# A nanobody against a Rap1a immunity protein domain

The target is a Rap1a immunity protein domain-containing protein from Sinorhizobium sp. GL28, or possibly one domain of it.

Target sequence: MKSIILAASMLTTLPSISLAEFIDGNEIYKRCEGPNAVSVATYAMGVADTYDLLVRYEKTTPFFCIPLQVSARQLKDVMCRYLREHPENRQQGAAGLGAVAFREAWPCS

Starting nanobody: EVQLQASGGGLVQAGGSLRLSCAASRSLSSLLITGWYRQAPGKQRELVASIFVDGGTHYPDSVKGRFAISRDNAENTVYLQMNSLKPEDTAVYYCNTLTFSLMEFWGQGTQVTVSS

Computed backbone of the complex, before any changes:
Amino acid sequence: MKSIILAASMLTTLPSISLAEFIDGNEIYKRCEGPNAVSVATYAMGVADTYDLLVRYEKTTPFFCIPLQVSARQLKDVMCRYLREHPENRQQGAAGLGAVAFREAWPCS
Amino acid sequence: EVQLQASGGGLVQAGGSLRLSCAASRSLSSLLITGWYRQAPGKQRELVASIFVDGGTHYPDSVKGRFAISRDNAENTVYLQMNSLKPEDTAVYYCNTLTFSLMEFWGQGTQVTVSS
Repeated sequence: MKSIILAASMLTTLPSISLAEFIDGNEIYKRCEGPNAVSVATYAMGVADTYDLLVRYEKTTPFFCIPLQVSARQLKDVMCRYLREHPENRQQGAAGLGAVAFREAWPCS
Repeated sequence: EVQLQASGGGLVQAGGSLRLSCAASRSLSSLLITGWYRQAPGKQRELVASIFVDGGTHYPDSVKGRFAISRDNAENTVYLQMNSLKPEDTAVYYCNTLTFSLMEFWGQGTQVTVSS
């Protein structure tokens, strides 16, 4: 004899799916200035390798053209210099910032 | 999350022109690469144009000289101008973007049909 159907519409606010940016330019720049600078070189190598794979699979013109003899230390120095000189971009994802830094340093002809 | 809205498709005679638009849900300066792909029935999706955040563009040989990609940063919109259209340009056209975190987002397709 009792059916109180109060459908409370729970507007479940689903959590916004944040764009999962693993690391941004602020974090990399902090490492550039501290004792963890070797981790920036490792990260920069990963960025370069990932863009090389994208070029191969998409068969597009490469974003940047790193010479064969460039060392991981040079990749770090280029990325850290870009971040130092462009504080206005540090909030962006570090992978894209690495690509822009490498393109600035080593444009393709 | 990036939302892309493609528009401007339609039916056009061979030799004609169309302009496609891709409106982005956030500033184009926050997108690393934005581009246009097409897919004809029974074929793999293929790149037809891209524009980098620095304004650099790229085209495959099949459309070079006939298609031009451009952008309007104030309107967060990327355009594809398609000239000298051929029946083999008939496809569903998609815009896509790659963010600075290497995440890819796609718009809905817009149909382009080129009649002989």

The site on the target combines helical residues from V47 to E58 and from A94 to R103 with loops around F22, K59 to F63, and Q92.

All structures here are computed, and each change in binding reflects how a prediction model judges that variant's interface, with nothing measured. Each mutant is built on the template, meaning the best design so far.

## Mutant 1: G56K

G56 in CDR2 has no assignable contacts, because the starting nanobody cannot be placed reliably on the target. With lysine, predicted binding is weaker. The placement stays uncertain, so the structure offers no explanation.

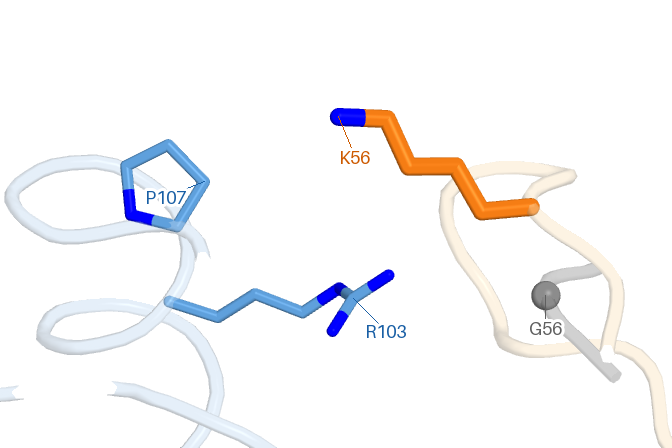
G56K with target R103 and P107, showing the old residue in gray, the new one in orange and the target's in blue. Each close-up shows one of several predicted models, with close polar atoms joined by dashes; a bond that most other predictions lack is treated as absent in the text.

## Mutant 2: H58N

H58, also in CDR2, likewise has no dependable contacts. Asparagine leaves computed binding about the same, and the template keeps histidine. The new side chain hydrogen-bonds to target T61 and rests against it, without an evident net gain.

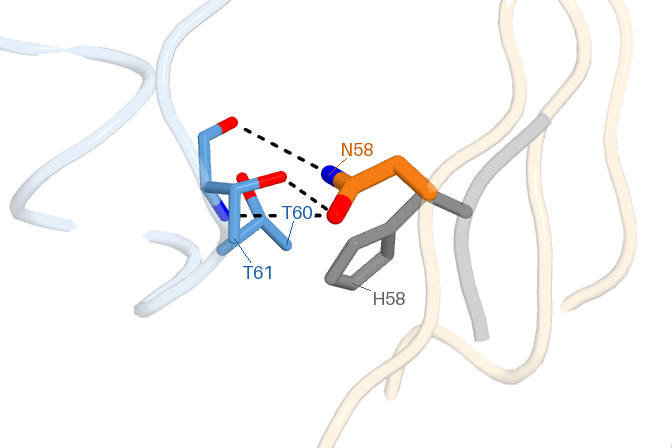
H58N with target T60 and T61.

## Mutant 3: F100I

In CDR3, isoleucine replaces F100, whose partners are still undefined. This mutant is predicted to bind worse. It has no trustworthy pose either, so the loss cannot be traced to a contact.

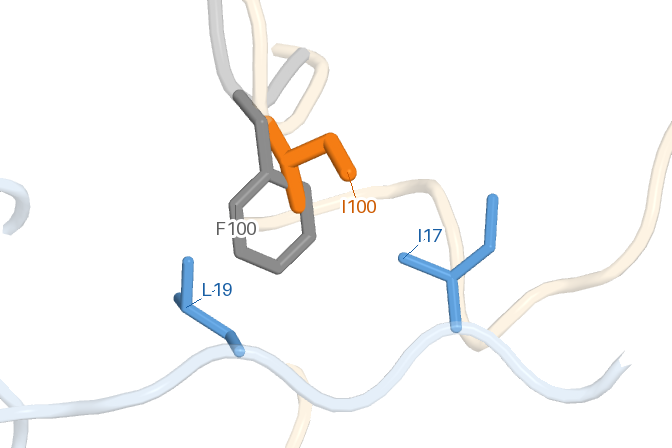
F100I with target I17 and L19, the old binder laid onto the new pose.

## Mutant 4: E104P

Proline replaces E104 of CDR3, another residue whose contacts cannot be read. Computed binding goes up, and E104P enters the template. The proline makes no steady contact with the target, so the benefit is probably indirect, perhaps from a stiffer loop or the removal of a charge.

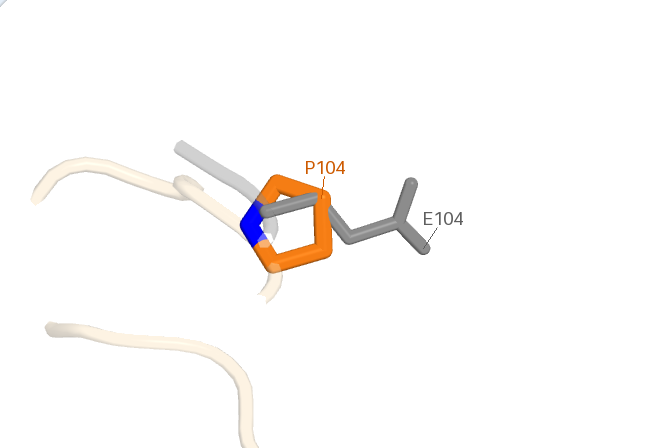
E104P, with no target residue close enough to draw.

## Mutant 5: F52L

In the new template, F52 of CDR2 lies against target F63 and R103. With leucine there, predicted binding is much weaker. The pose becomes unreliable, suggesting that the flat ring helps seat the nanobody.

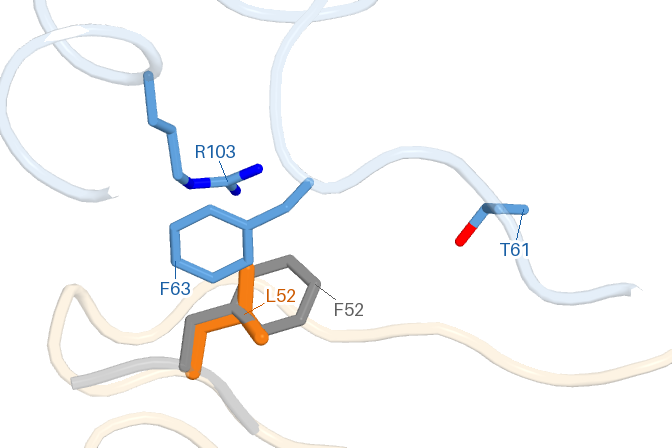
F52L with target T61, F63 and R103.

## Mutant 6: F52M

The same ring, touching target F63 and R103, now becomes methionine. Computed binding goes down. Methionine keeps both partners and adds target T61, while binder F100 loses target G93. A flexible chain may adapt better than leucine and still fall short of the ring.

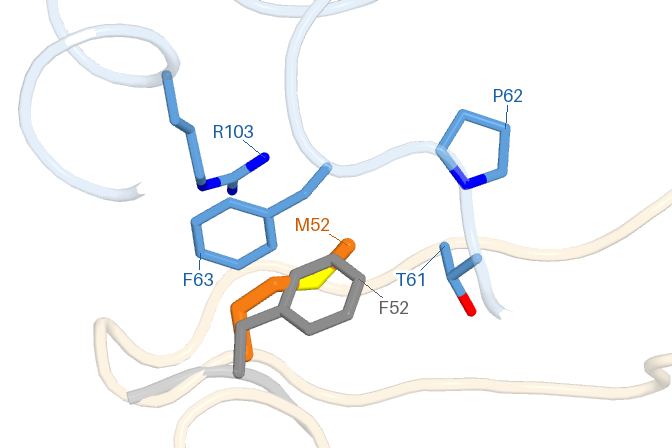
F52M with target T61, P62, F63 and R103.

## Mutant 7: I33V

I33 in CDR1 touches target F63, and valine shortens it by one carbon. The result is predicted to bind worse. Valine makes no lasting contact, binder S29 loses its hydrogen bond to target Q92, and binder F100 loses target G93. Isoleucine's reach seems to steady more than its own patch.

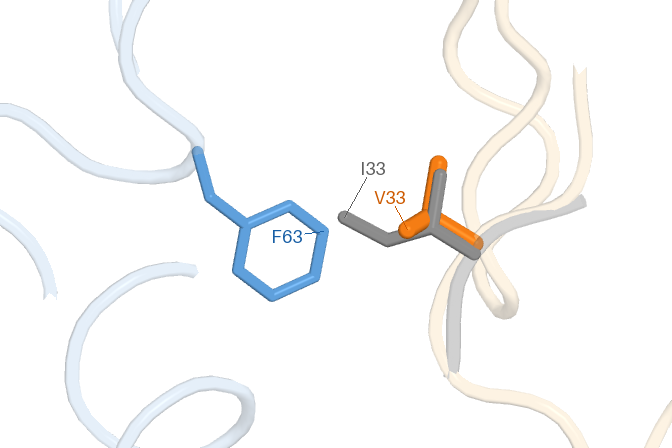
I33V with target F63.

## Mutant 8: L102F

L102 of CDR3, which sits against target T50, Y51 and A95, becomes phenylalanine. Predicted binding is much stronger, and L102F joins E104P in the template. The ring keeps those partners and adds target V47, L54 and A99, apparently filling a hydrophobic hollow between the helices more completely. Binder L32 also shifts from target F63 to A99, while binder I33 and S50 gain target Y51 and F63, respectively.

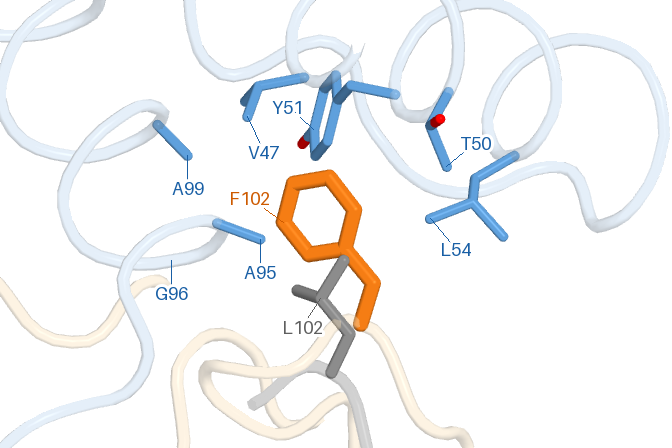
L102F with target V47, T50, Y51, L54, A95, G96 and A99.

## Mutant 9: S29Y

Tyrosine replaces S29 in CDR1, which makes a backbone hydrogen bond to target Q92. Computed binding goes down sharply. The tyrosine only grazes Q92, and binder M103 picks up target L19. The bulky ring probably disturbs the loop geometry that the bond needs.

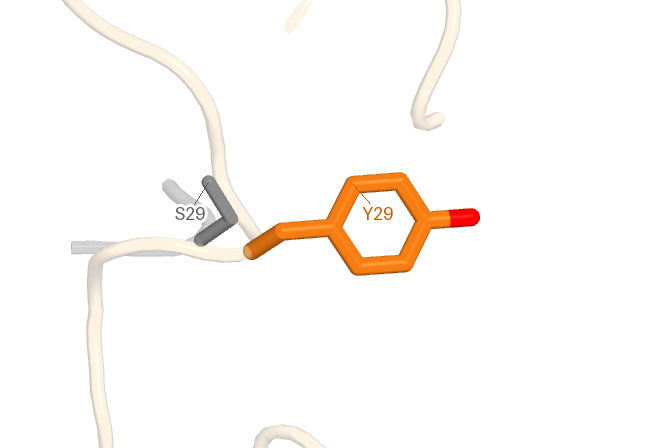
S29Y, with no target residue near enough to show.

## Mutant 10: L98M

L98 in CDR3 leans on target L54. With methionine instead, the nanobody is predicted to bind far worse. The L54 contact survives, but others rearrange: binder L32 moves from target A99 to F63, binder I33 and L47 gain target T61, and binder S50 and F52 lose target F63 and V100, respectively. Leucine's branched shape may help set the nanobody's angle.

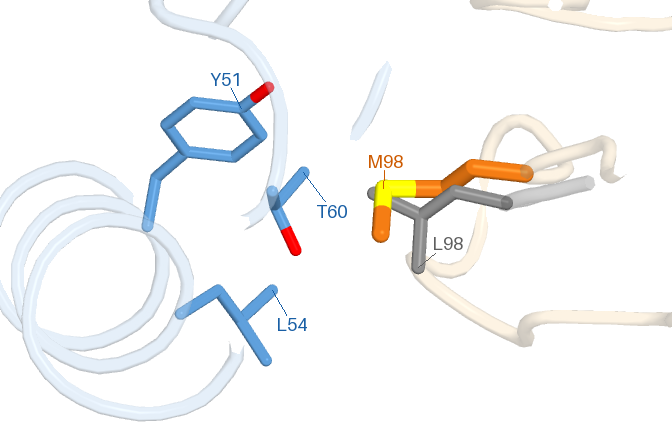
L98M with target Y51, L54 and T60.

## Mutant 11: S29N

Binder S29, with its backbone hydrogen bond to target Q92, now becomes asparagine. Predicted binding is essentially unchanged, and serine stays. The bond persists, which suggests that a modest polar side chain is tolerated where tyrosine is not.

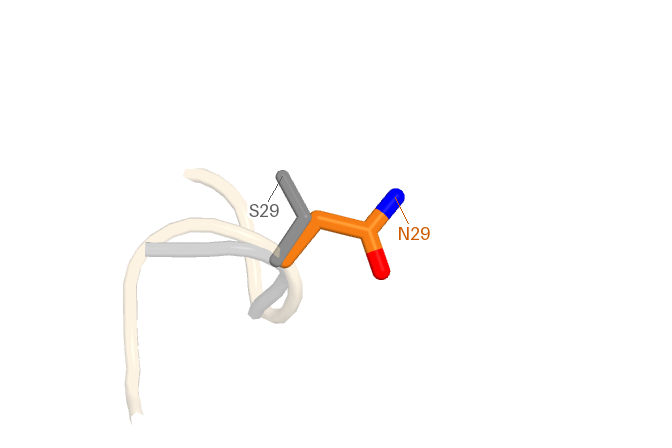
S29N, with no target residue within drawing range.

## Mutant 12: F100V

Binder F100 spreads over target Q92, G93, G96, L97 and V100, and its backbone hydrogen-bonds to that of G96. Valine makes predicted binding much weaker. No reliable pose remains, plausibly because so short a side chain cannot cover this surface.

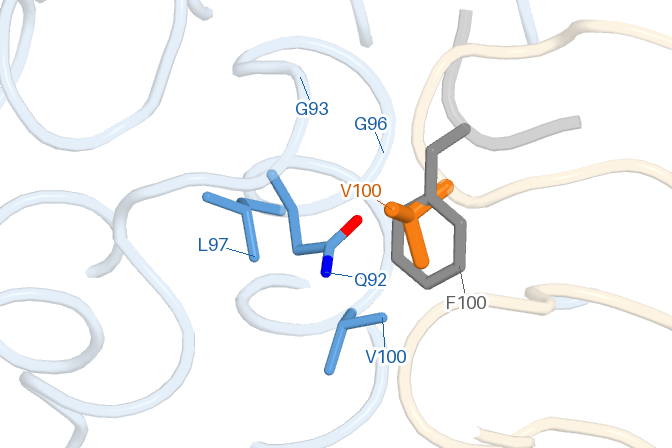
F100V with target Q92, G93, G96, L97 and V100.

## Mutant 13: S50F

S50 in CDR2 hydrogen-bonds to target T61 and touches target F63. With phenylalanine, computed binding goes down steeply. The nanobody is no longer placed with confidence, likely because the ring crowds a tight spot, removes the hydroxyl, or both.

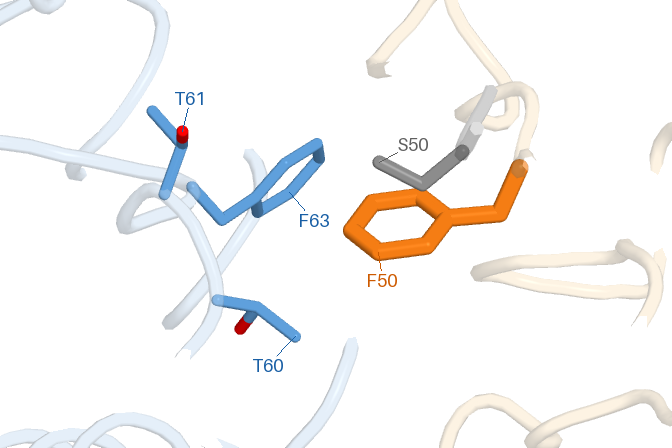
S50F with target T60, T61 and F63.

## Mutant 14: F100I

Isoleucine again replaces binder F100, now in a template where the ring covers target Q92, G93, G96, L97 and V100. The mutant is predicted to bind far worse. As with valine, the pose turns uncertain, so hydrophobicity alone seems insufficient. The exposed backbone around the target's glycines may suit a flat ring.

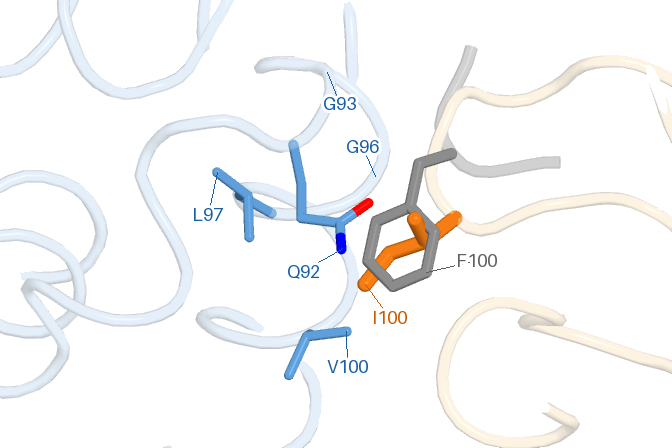
F100I with target Q92, G93, G96, L97 and V100.

## Mutant 15: S101N

S101 of CDR3, which touches and hydrogen-bonds to target E21, becomes asparagine. Predicted binding is stronger, and the template takes S101N. Asparagine lies against target F22 instead, as binder M103 now does, while binder I33 loses target Y51. The gain may come from CDR3 settling against F22.

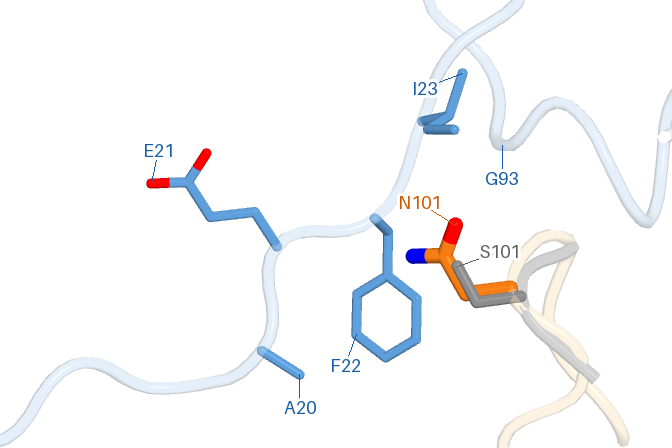
S101N with target A20, E21, F22, I23 and G93.

## Mutant 16: N101M

The new N101, resting on target F22, is exchanged for methionine. Computed binding goes down a long way. Methionine still touches F22, but binder M103 no longer does. In the framework, R45 loses its salt bridge to target E58 and L47 leaves target T60. The longer chain may shift the whole nanobody.

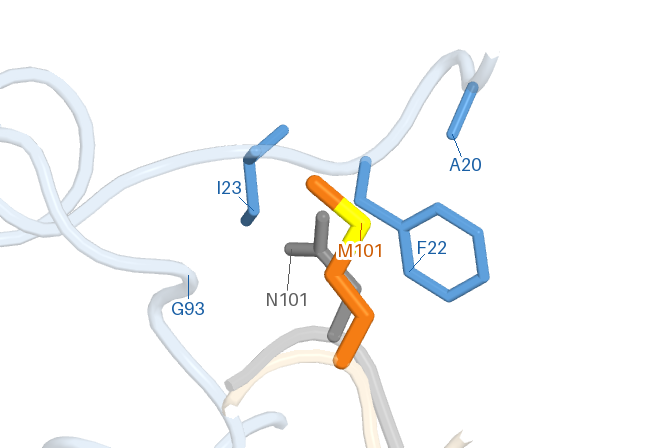
N101M with target A20, F22, I23 and G93.

## Mutant 17: L32N

L32 in CDR1 covers target G96 and A99. With asparagine, similar in size but polar, predicted binding is much weaker. The complex loses its dependable pose, perhaps because an amide is costly to bury against this nonpolar helix face.

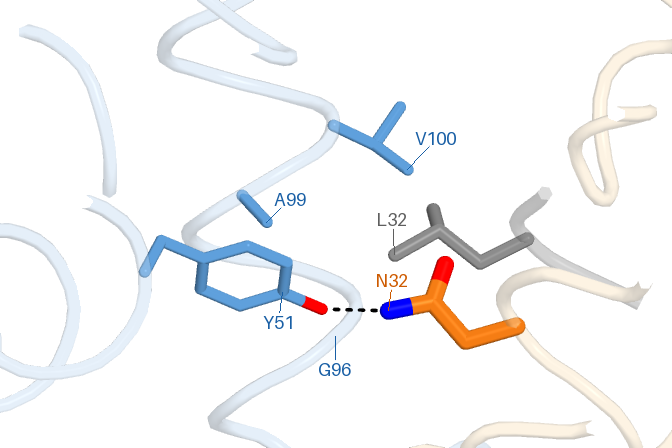
L32N with target Y51, G96, A99 and V100.

## Mutant 18: F52W

Tryptophan replaces binder F52, which by now contacts target F63, A99, V100 and R103. This mutant is predicted to bind far worse. The larger ring keeps only F63 and R103. Binder S50 and H58 lose target F63, binder L32 trades target A99 for F63, and binder L98 gains target L54. The indole seems too large to fit without displacing its neighbors.

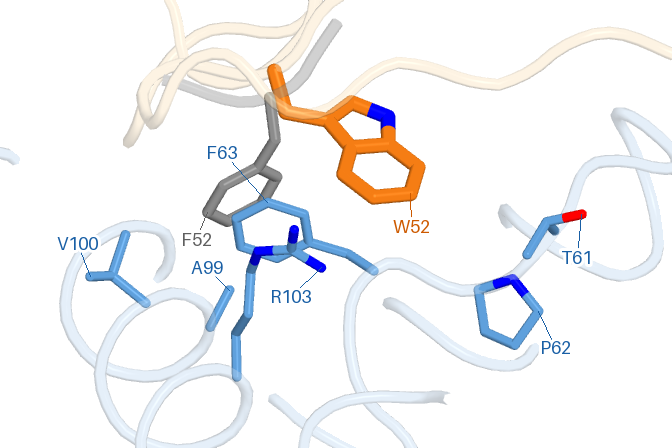
F52W with target T61, P62, F63, A99, V100 and R103.

## The final design

The best design is E104P/L102F/S101N, which is predicted to bind far better than the start and has a confidently modelled interface.

Final sequence: EVQLQASGGGLVQAGGSLRLSCAASRSLSSLLITGWYRQAPGKQRELVASIFVDGGTHYPDSVKGRFAISRDNAENTVYLQMNSLKPEDTAVYYCNTLTFNFMPFWGQGTQVTVSS

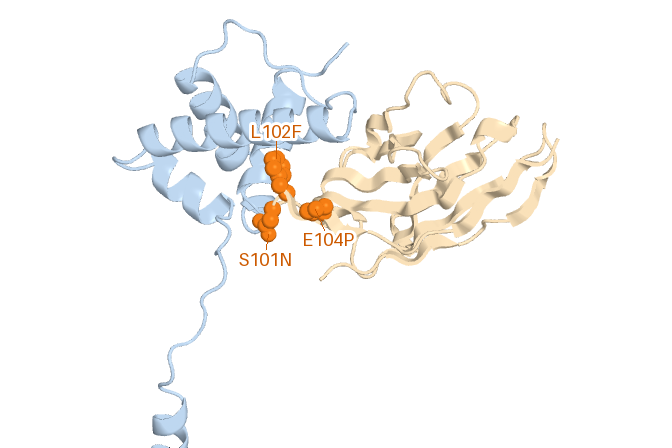
The final complex, with the target pale blue, the binder pale orange and side chains that differ from the start as orange spheres.

## What this target wants from a binder

The predictions favor an interface built on three binder phenylalanines: F102 between the helices, F100 across the surface around target G93 and G96, and F52 against target F63 and R103. Every alternative examined at these positions gives weaker predicted binding, including a larger ring at 52.

Around that core, they favor the branched hydrophobic L32, I33 and L98 on the binder, a small S50, asparagine at 101 beside target F22, and proline at 104. Serine and asparagine both preserve the backbone bond from position 29 to target Q92. The model also shows salt bridges from binder R45 to target E58 and from binder D54 to target R103, though no edit tests them directly.

The predictions argue against bulky rings at binder positions 29 and 50, a polar amide at 32, shorter side chains at 33 and 100, and methionine at 52, 98 or 101, where local contacts survive but others across the interface are lost.